# Mutations in a minibinder against a Streptomyces protein

The target is a putative RNA-binding protein with an RPS1 domain, from Streptomyces.

Target sequence: MSEYSWPSENGRRPPTDGAAAWNATVRSLPVGTPVTGAVIGRQPFGAFLSVDGHPEAMGLARIDRMPRCLELPPVGRLVTGEVVWHAEHHHQVGIELREWAEHEDPLPGFAGRVGQVVAGTVTKIASIGCFVRIADCVEGLVPVGGGVADMADAVREGQDVSVRIVAVEVDAGRVHLSLEDICPAGS

Starting binder sequence: LSLREVFAGVKHKTKAQRGVLRSLSSELHEAEEELADNPDLSDERRAELEARKQKILGQMLEVVNDQ

This is the structural model for those sequences.
Amino acid sequence: MSEYSWPSENGRRPPTDGAAAWNATVRSLPVGTPVTGAVIGRQPFGAFLSVDGHPEAMGLARIDRMPRCLELPPVGRLVTGEVVWHAEHHHQVGIELREWAEHEDPLPGFAGRVGQVVAGTVTKIASIGCFVRIADCVEGLVPVGGGVADMADAVREGQDVSVRIVAVEVDAGRVHLSLEDICPAGS
Amino acid sequence: LSLREVFAGVKHKTKAQRGVLRSLSSELHEAEEELADNPDLSDERRAELEARKQKILGQMLEVVNDQ
């Protein structure tokens, strides 16, 4: 079953190109306005939203605003949020979901731990390195070339490792790690 | 190139690529925000930002095609 769809595939019109309709939307939904609505489409970059009381408006909640441990809400889910931006090029209303805004971001806590060695579990091995979960909702990357030429031969998905926190980019949502030790099973 | 064109055929989760798409989405938004918020941009800067948007969209297309 498809996890992604456009609003038009769910019986919704795309935003009109008419300047008058867009200007009316901007006037009635200024930045800061609380809104309610429903998910009317999903794409890897975000969730499209209807806005209650504003049938011509098309909302978008972007994936770069979503906490990493959450998933995009399914089509049909009722949501609440706040207008945070007017996308003039797309005639879309940028919305931050209340669920996302209320989620506590763990990354600032890890910024104070740069230099520490922590336990982690390998979640994925890719050509750019291995991804390691070091806490709920926190995953970092051990890049290729950090002294381990055969990363794929040294670690497996699900394997426990010790990693050093090299840097935390809170705004970008990235954690940089280096491999300190490969823990045998049960270590 | 537009987001609709890039994601036209995407039907399944691309979990391995979500971090890259998140970063590219953020960069695309920054470029769009500068274009929208600065009506006084020179023609040269405006063209530079539009070209940046097209580069980012091309990178997104590479990500969605690289299963």
């Amino acid at each position: 079953m498809s996890e992604y769809s456009w609003p038009s595939e769910n019986g919704r019109r795309p935003p009109t190109d008419g300047a008058a309709a867009w200007n009316a939307t901007v006037r009635s939904l200024p930045v800061g306005t609380p809104v309610t609505g429903a998910v009317i489409g999903r794409q890897p970059f975000g969730a499209f939203l209807s806005v209650d009381g504003h049938p011509e408006a098309m909302g978008l909640a972007r994936i770069d605003r979503m906490p990493r441990c959450l998933e995009l809400p399914p089509v049909g889910r009722l949501v609440t949020g706040e207008v945070v931006w007017h996308a003039e090029h797309h005639h879309q209303v940028g919305i931050e979901l209340r669920e996302w805004a209320e989620h506590e971001d763990p990354l600032p806590g890890f910024a104070g731990r740069v230099g520490q060695v922590v336990a982690g579990t390998v979640t994925k091995i890719a050509s750019i390195g291995c991804f390691v979960r070091i806490a709920d909702c926190v995953e970092g990357l051990v890049p290729v070339g950090g002294g381990v030429a055969d990363m794929a031969d040294a670690v497996r998905e699900g394997q426990d490792v010790s990693v050093r926190i090299v840097a935390v980019e809170v705004d970008a949502g990235r954690v940089h790690l280096s491999l300190e030790d490969i823990c045998p099973a049960g270590s | 190139l537009s987001l609709r064109e890039v994601f036209a055929g995407v039907k399944h989760k691309t979990k391995a690529q979500r971090g890259v798409l998140r970063s590219l989405s953020s960069e695309l938004h920054e470029a769009e925000e500068e274009l929208a918020d600065n009506p006084d941009l020179s023609d040269e800067r405006r063209a530079e930002l539009e070209a940046r948007k097209q580069k980012i969209l091309g990178q997104m297309l590479e990500v969605v095609n690289d299963q």

All structures and binding effects described here come from computation, not from measurement.

1. What does isoleucine in place of Phe7, in the binder's first helix, do? It is predicted to be strongly deleterious. In the starting design, the phenyl ring nestles against the target's Trp6, Pro44 and Phe45, whereas the variant cannot be placed reliably on the target. A shorter, branched side chain probably cannot stand in for a flat ring among these other rings. The starting design remains the current lead.

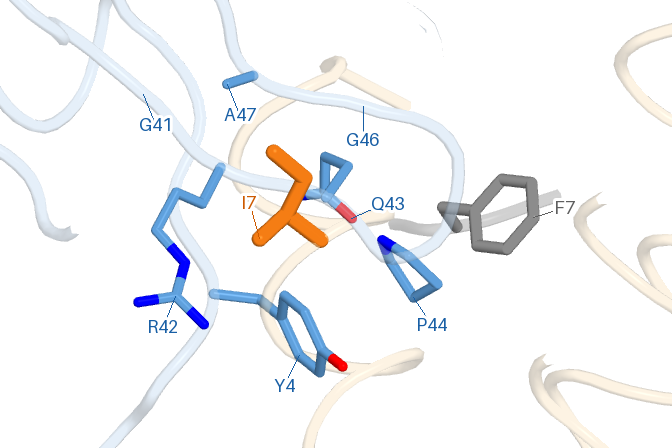
Isoleucine (orange) in place of binder Phe7 (gray), with the variant laid onto the earlier pose and target residues, including Tyr4, Gln43 and Pro44, in blue. The close-ups each come from a single predicted structure, whose polar contacts are dashed; the text goes by what most predictions agree on, which may be fewer bonds.

2. How does tryptophan in place of Arg18, in the second helix, fare? Predicted binding is much weaker, and arginine stays. Arg18 lies against the target's Ile63, hydrogen bonds to the backbone of Arg68 and Leu70, and forms a salt bridge with Glu71. No dependable binding arrangement emerges with tryptophan, plausibly because it lacks both the charge and the fan of hydrogen bond donors.

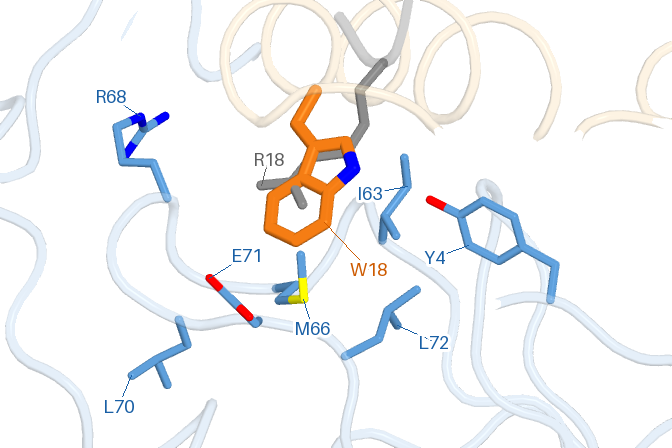
Tryptophan in place of binder Arg18, near target Ile63, Arg68, Leu70 and Glu71.

3. What about valine in place of Leu3, in the first helix? The variant scores below the current lead and is set aside. Leucine rests on the target's Phe45. Valine is also hydrophobic but may be too short to reach that ring, although the variant's position is too uncertain to confirm this.

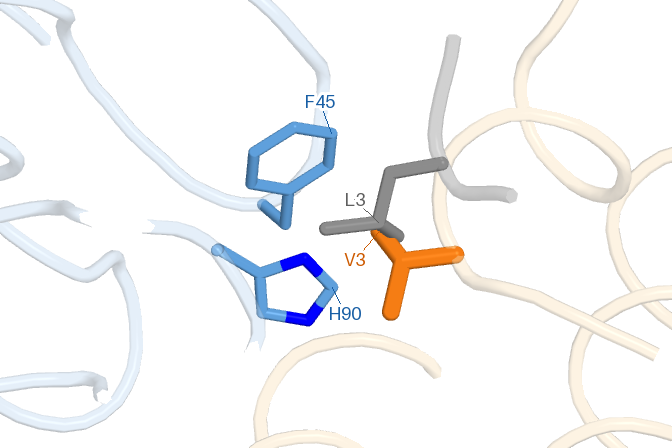
Valine in place of binder Leu3, with target Phe45 and His90.

4. Does methionine in place of Arg4, the next residue along, change anything? It is predicted to destabilize the complex severely, so Arg4 is kept. Arginine lies against the target's Trp6, and the methionine variant has no trustworthy placement. Attraction between a positive charge and an aromatic ring could explain why a long but neutral side chain is a poor substitute.

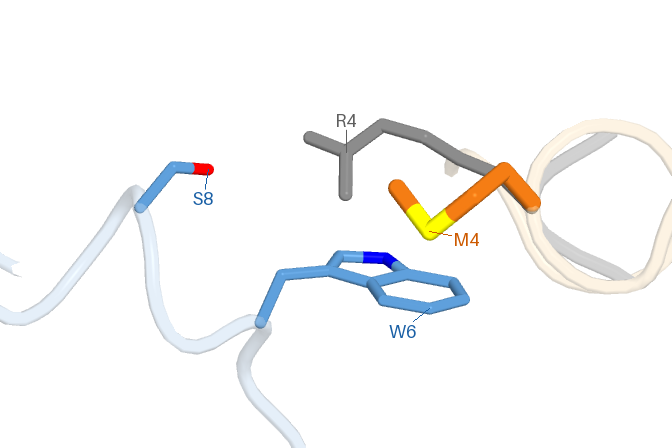
Methionine in place of binder Arg4, with the variant laid onto the earlier pose beside target Trp6 and Ser8.

5. What happens with tryptophan in place of Ser23, in the second helix? Predicted binding is much stronger, and this variant becomes the current lead. Serine offers only a hydrogen bond to the target's Arg174. Tryptophan spreads across the target's Ile128, Phe131, Leu141, Arg174, Val175 and His176, and covering this largely hydrophobic surface is the likely source of the gain. The target's Lys124 also picks up a contact with binder Val20 and a salt bridge with binder Asp66.

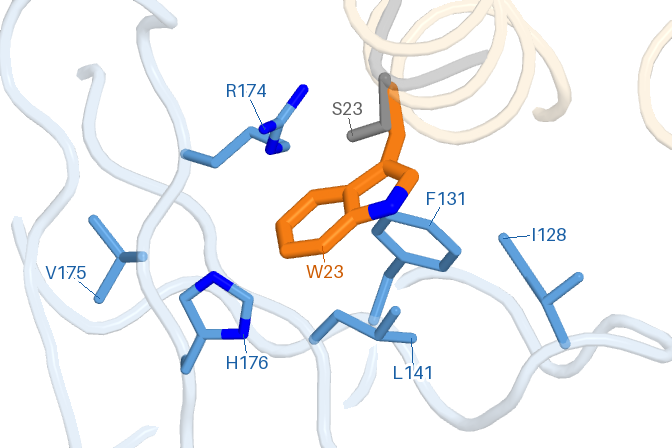
Tryptophan in place of binder Ser23, with the old binder laid onto the new pose near target Ile128, Phe131, Leu141 and Arg174.

6. What comes of phenylalanine in place of Trp23, together with glutamate in place of Ala51 in the third helix? The pair is predicted to be neutral, and neither mutation is kept. Phenylalanine still meets the target's Phe131, Leu141, Arg174 and His176, but lets go of Ile128 and Val175. Position 51 has no consistent target contact with either residue. A smaller aromatic ring therefore seems adequate at 23, though it is not tested alone.

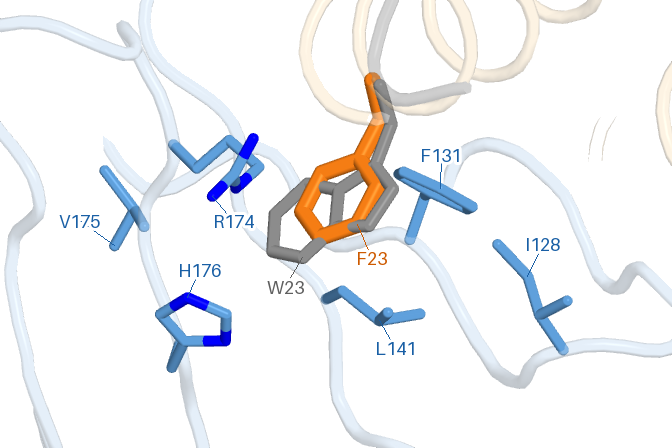
Phenylalanine in place of binder Trp23, among target Ile128, Phe131, Leu141, Arg174, Val175 and His176.

7. How does aspartate in place of Val20, in the second helix, compare? The predicted effect is negative, and valine stays. Valine fits against the target's Lys124, Ala126 and Phe131. Aspartate adds a salt bridge to Lys124 but loses Ala126, and the salt bridges from binder Asp66 to Lys124 and from binder Arg18 to target Glu71 disappear. The new charge pair may simply displace an existing one, while putting a carboxylate beside a nonpolar ring.

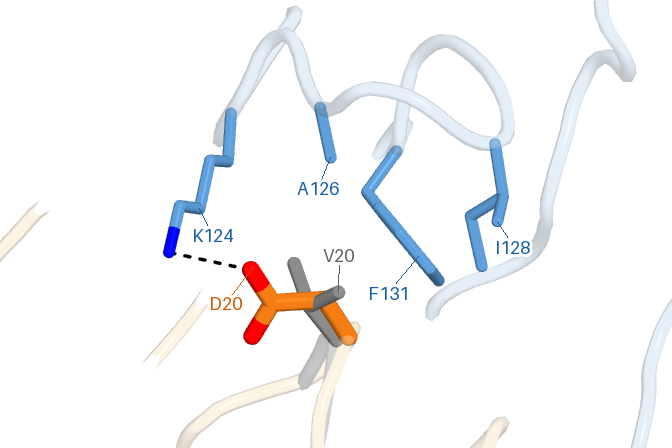
Aspartate in place of binder Val20, with target Lys124, Ala126, Ile128 and Phe131.

8. Does threonine in place of Leu24, also in the second helix, matter? Predicted binding is about the same, and the current lead stands. Leucine leans on the target's Ile128, which the smaller, more polar threonine only grazes. This hydrophobic contact appears to contribute little.

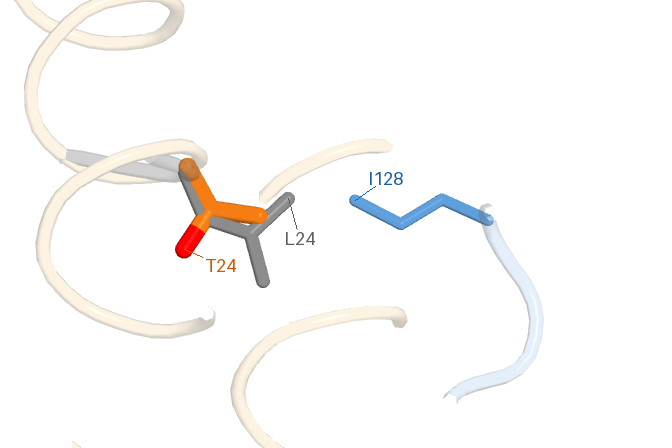
Threonine in place of binder Leu24, next to target Ile128.

9. What does tyrosine in place of Gly19, in the same helix, do? It is predicted to be neutral and is not carried forward. Glycine hardly reaches the target's Phe131 and Glu139. Tyrosine lies along the target's Arg68, Cys137 and Glu139, hydrogen bonding to the backbone of Arg68 and Cys137, and binder His12 gains a hydrogen bond to target Glu3. There seems to be room for a ring, but the contacts do not explain why it brings no benefit.

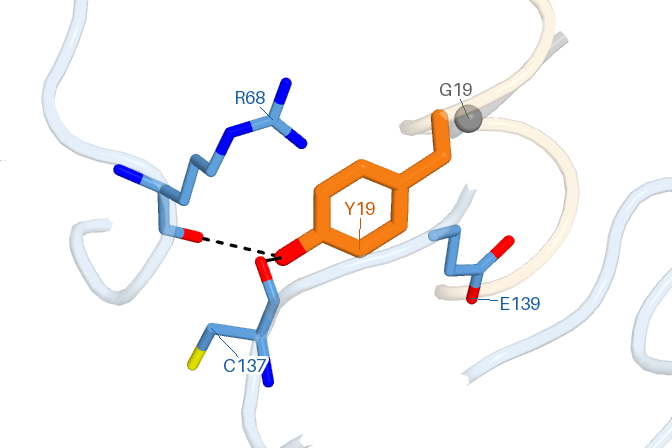
Tyrosine in place of binder Gly19, with target Arg68, Cys137 and Glu139.

10. What follows from lysine in place of Glu62, a charge reversal in the third helix? The variant scores about level with the current lead, which is retained. Glutamate hydrogen bonds to the target's Ser127, while lysine only brushes it. The salt bridge between binder Asp66 and target Lys124 also goes, suggesting that neither polar link is essential.

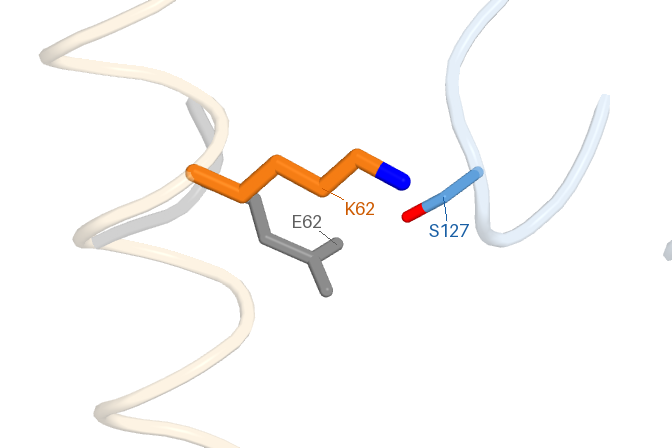
Lysine in place of binder Glu62, beside target Ser127.

11. Back in the first helix, how does glutamine in place of Phe7 fare? It is predicted to be deleterious, and phenylalanine stays. The ring's contacts with the target's Trp6, Pro44 and Phe45 vanish, and glutamine finds no lasting partner. Binder Leu3, Arg4 and Val10 also lose hold of Phe45, Trp6 and Pro44 respectively, although binder Val64 now meets Pro44. Taken with the isoleucine variant, this suggests that the ring seats the whole first helix.

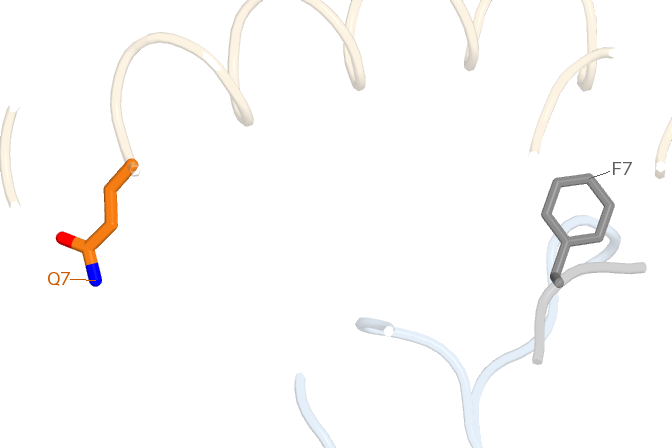
Glutamine in place of binder Phe7, with the old binder laid onto the new pose and no target residue near enough to draw.

12. What about tyrosine in place of Asp66, in the binder's C-terminal tail? Predicted binding is essentially unchanged, and the mutation is left out. Aspartate's salt bridge with the target's Lys124 gives way to a glancing contact. As with lysine at 62, the bridge looks dispensable, perhaps because water competes well for charges near a chain end.

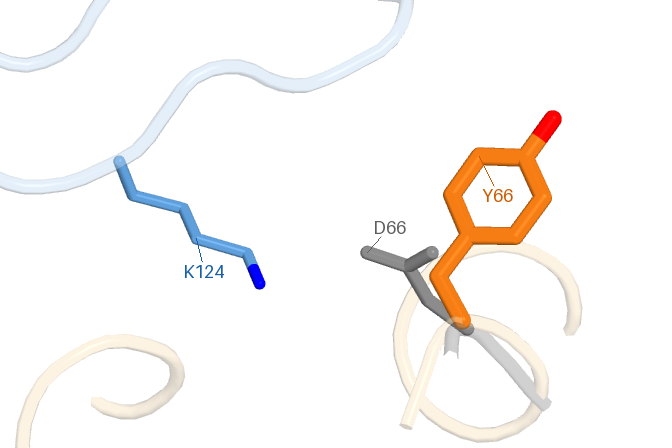
Tyrosine in place of binder Asp66, near target Lys124.

13. What happens with asparagine in place of Val20 and serine in place of Glu27, both in the second helix? Together they are predicted to destabilize the complex, and both are dropped. Asparagine keeps valine's contact with the target's Phe131 but loses Lys124 and Ala126. Serine hydrogen bonds to the target's Arg174, which glutamate scarcely reaches, and binder Arg4 gains a hydrogen bond to target Ser8. Neither mutation can be blamed alone, but the result fits the aspartate variant in hinting that position 20 prefers a nonpolar side chain.

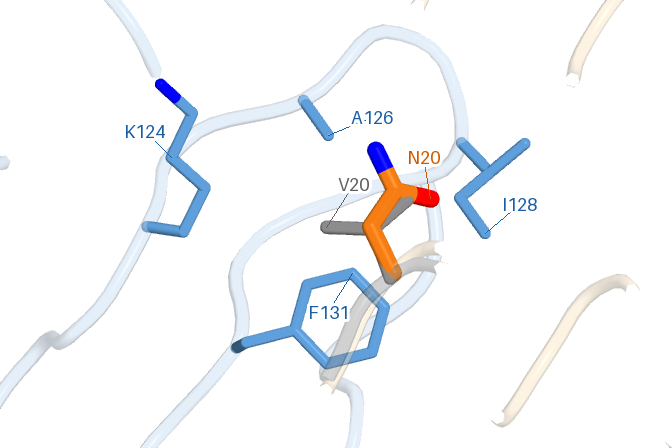
Asparagine in place of binder Val20, with target Lys124, Ala126, Ile128 and Phe131.

14. How do isoleucine in place of Leu21 and glutamine in place of Ala36, in the same helix, compare? The variant scores above the current lead and replaces it, bringing both mutations along. Leucine only skims the target's Pro44, whereas isoleucine settles against Pro44 and Phe45. Alanine makes marginal contact with the target's Trp85 and His89, while glutamine lies against Trp85 and Glu88 and hydrogen bonds to the backbone of His86 and Glu88. Meanwhile, binder Arg18 loses its salt bridge to target Glu71, binder Ser25 its hydrogen bond to target Asp64, and binder Glu33 its contact with Trp85. Closer packing, the amide's hydrogen bonds or both may outweigh those losses.

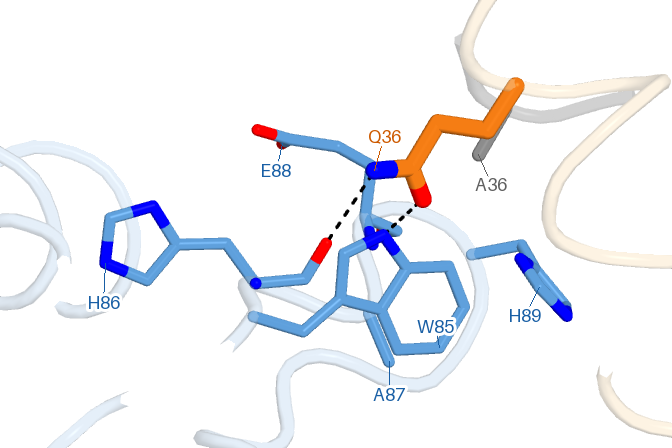
Glutamine in place of binder Ala36, alongside target Trp85, His86, Glu88 and His89.

15. What does isoleucine in place of Lys13, in the loop between the first two helices, do? It is predicted to be beneficial and joins the current lead. Lysine has only a faint contact with the target's Tyr4, while isoleucine tucks against both Tyr4 and Pro44, whose rings probably suit a nonpolar partner. Binder Lys11 gains backbone hydrogen bonds with the target's Ser2 and Glu3 but gives up a salt bridge with Glu9. Binder Val10 and Ile21 lose contact with target Pro44 and Phe45 respectively.

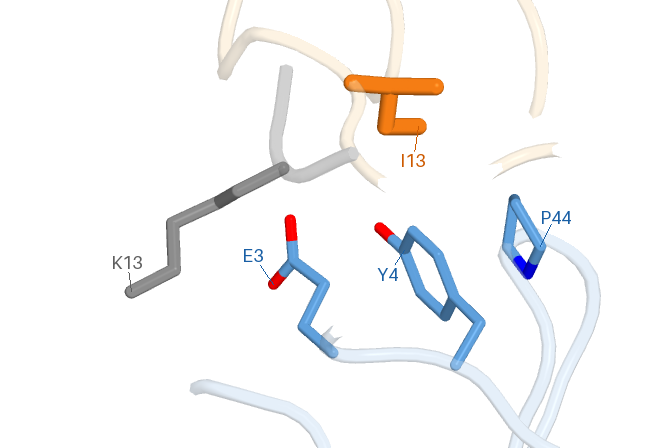
Isoleucine in place of binder Lys13, with target Glu3, Tyr4 and Pro44.

The best design overall has isoleucine in place of both Lys13 and Leu21, tryptophan in place of Ser23 and glutamine in place of Ala36. Its predicted binding is far stronger than the starting design's, and its interface is modelled with confidence.

Final binder sequence: LSLREVFAGVKHITKAQRGVIRWLSSELHEAEEELQDNPDLSDERRAELEARKQKILGQMLEVVNDQ

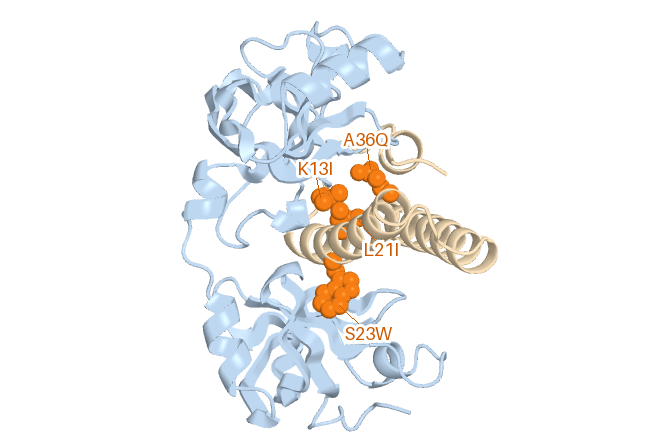
The whole final complex, with the target in pale blue, the binder in pale orange and the side chains that differ from the start as orange spheres.

Against this target, the predictions favor an aromatic side chain at binder position 23, covering the target surface around Phe131, Leu141 and His176. Tryptophan gives the largest predicted gain, and phenylalanine appears to serve about as well. Nearby, position 20 does best with nonpolar valine.

The predictions also favor keeping the binder's Phe7, Leu3 and Arg4 against the target's Trp6, Pro44 and Phe45 patch, with a hydrophobic residue at 13 to meet target Tyr4 and Pro44. Arginine is preferred at 18, where the final model again shows its salt bridge to target Glu71. Isoleucine at 21 and glutamine at 36 are favored as a pair.

The changes to avoid, by these predictions, are removing the ring at 7, shortening Leu3, trading arginine for methionine at 4 or tryptophan at 18, and probably any small polar side chain at 20. Positions 19, 24, 51, 62 and 66 tolerate the mutations tried, with no predicted gain from them.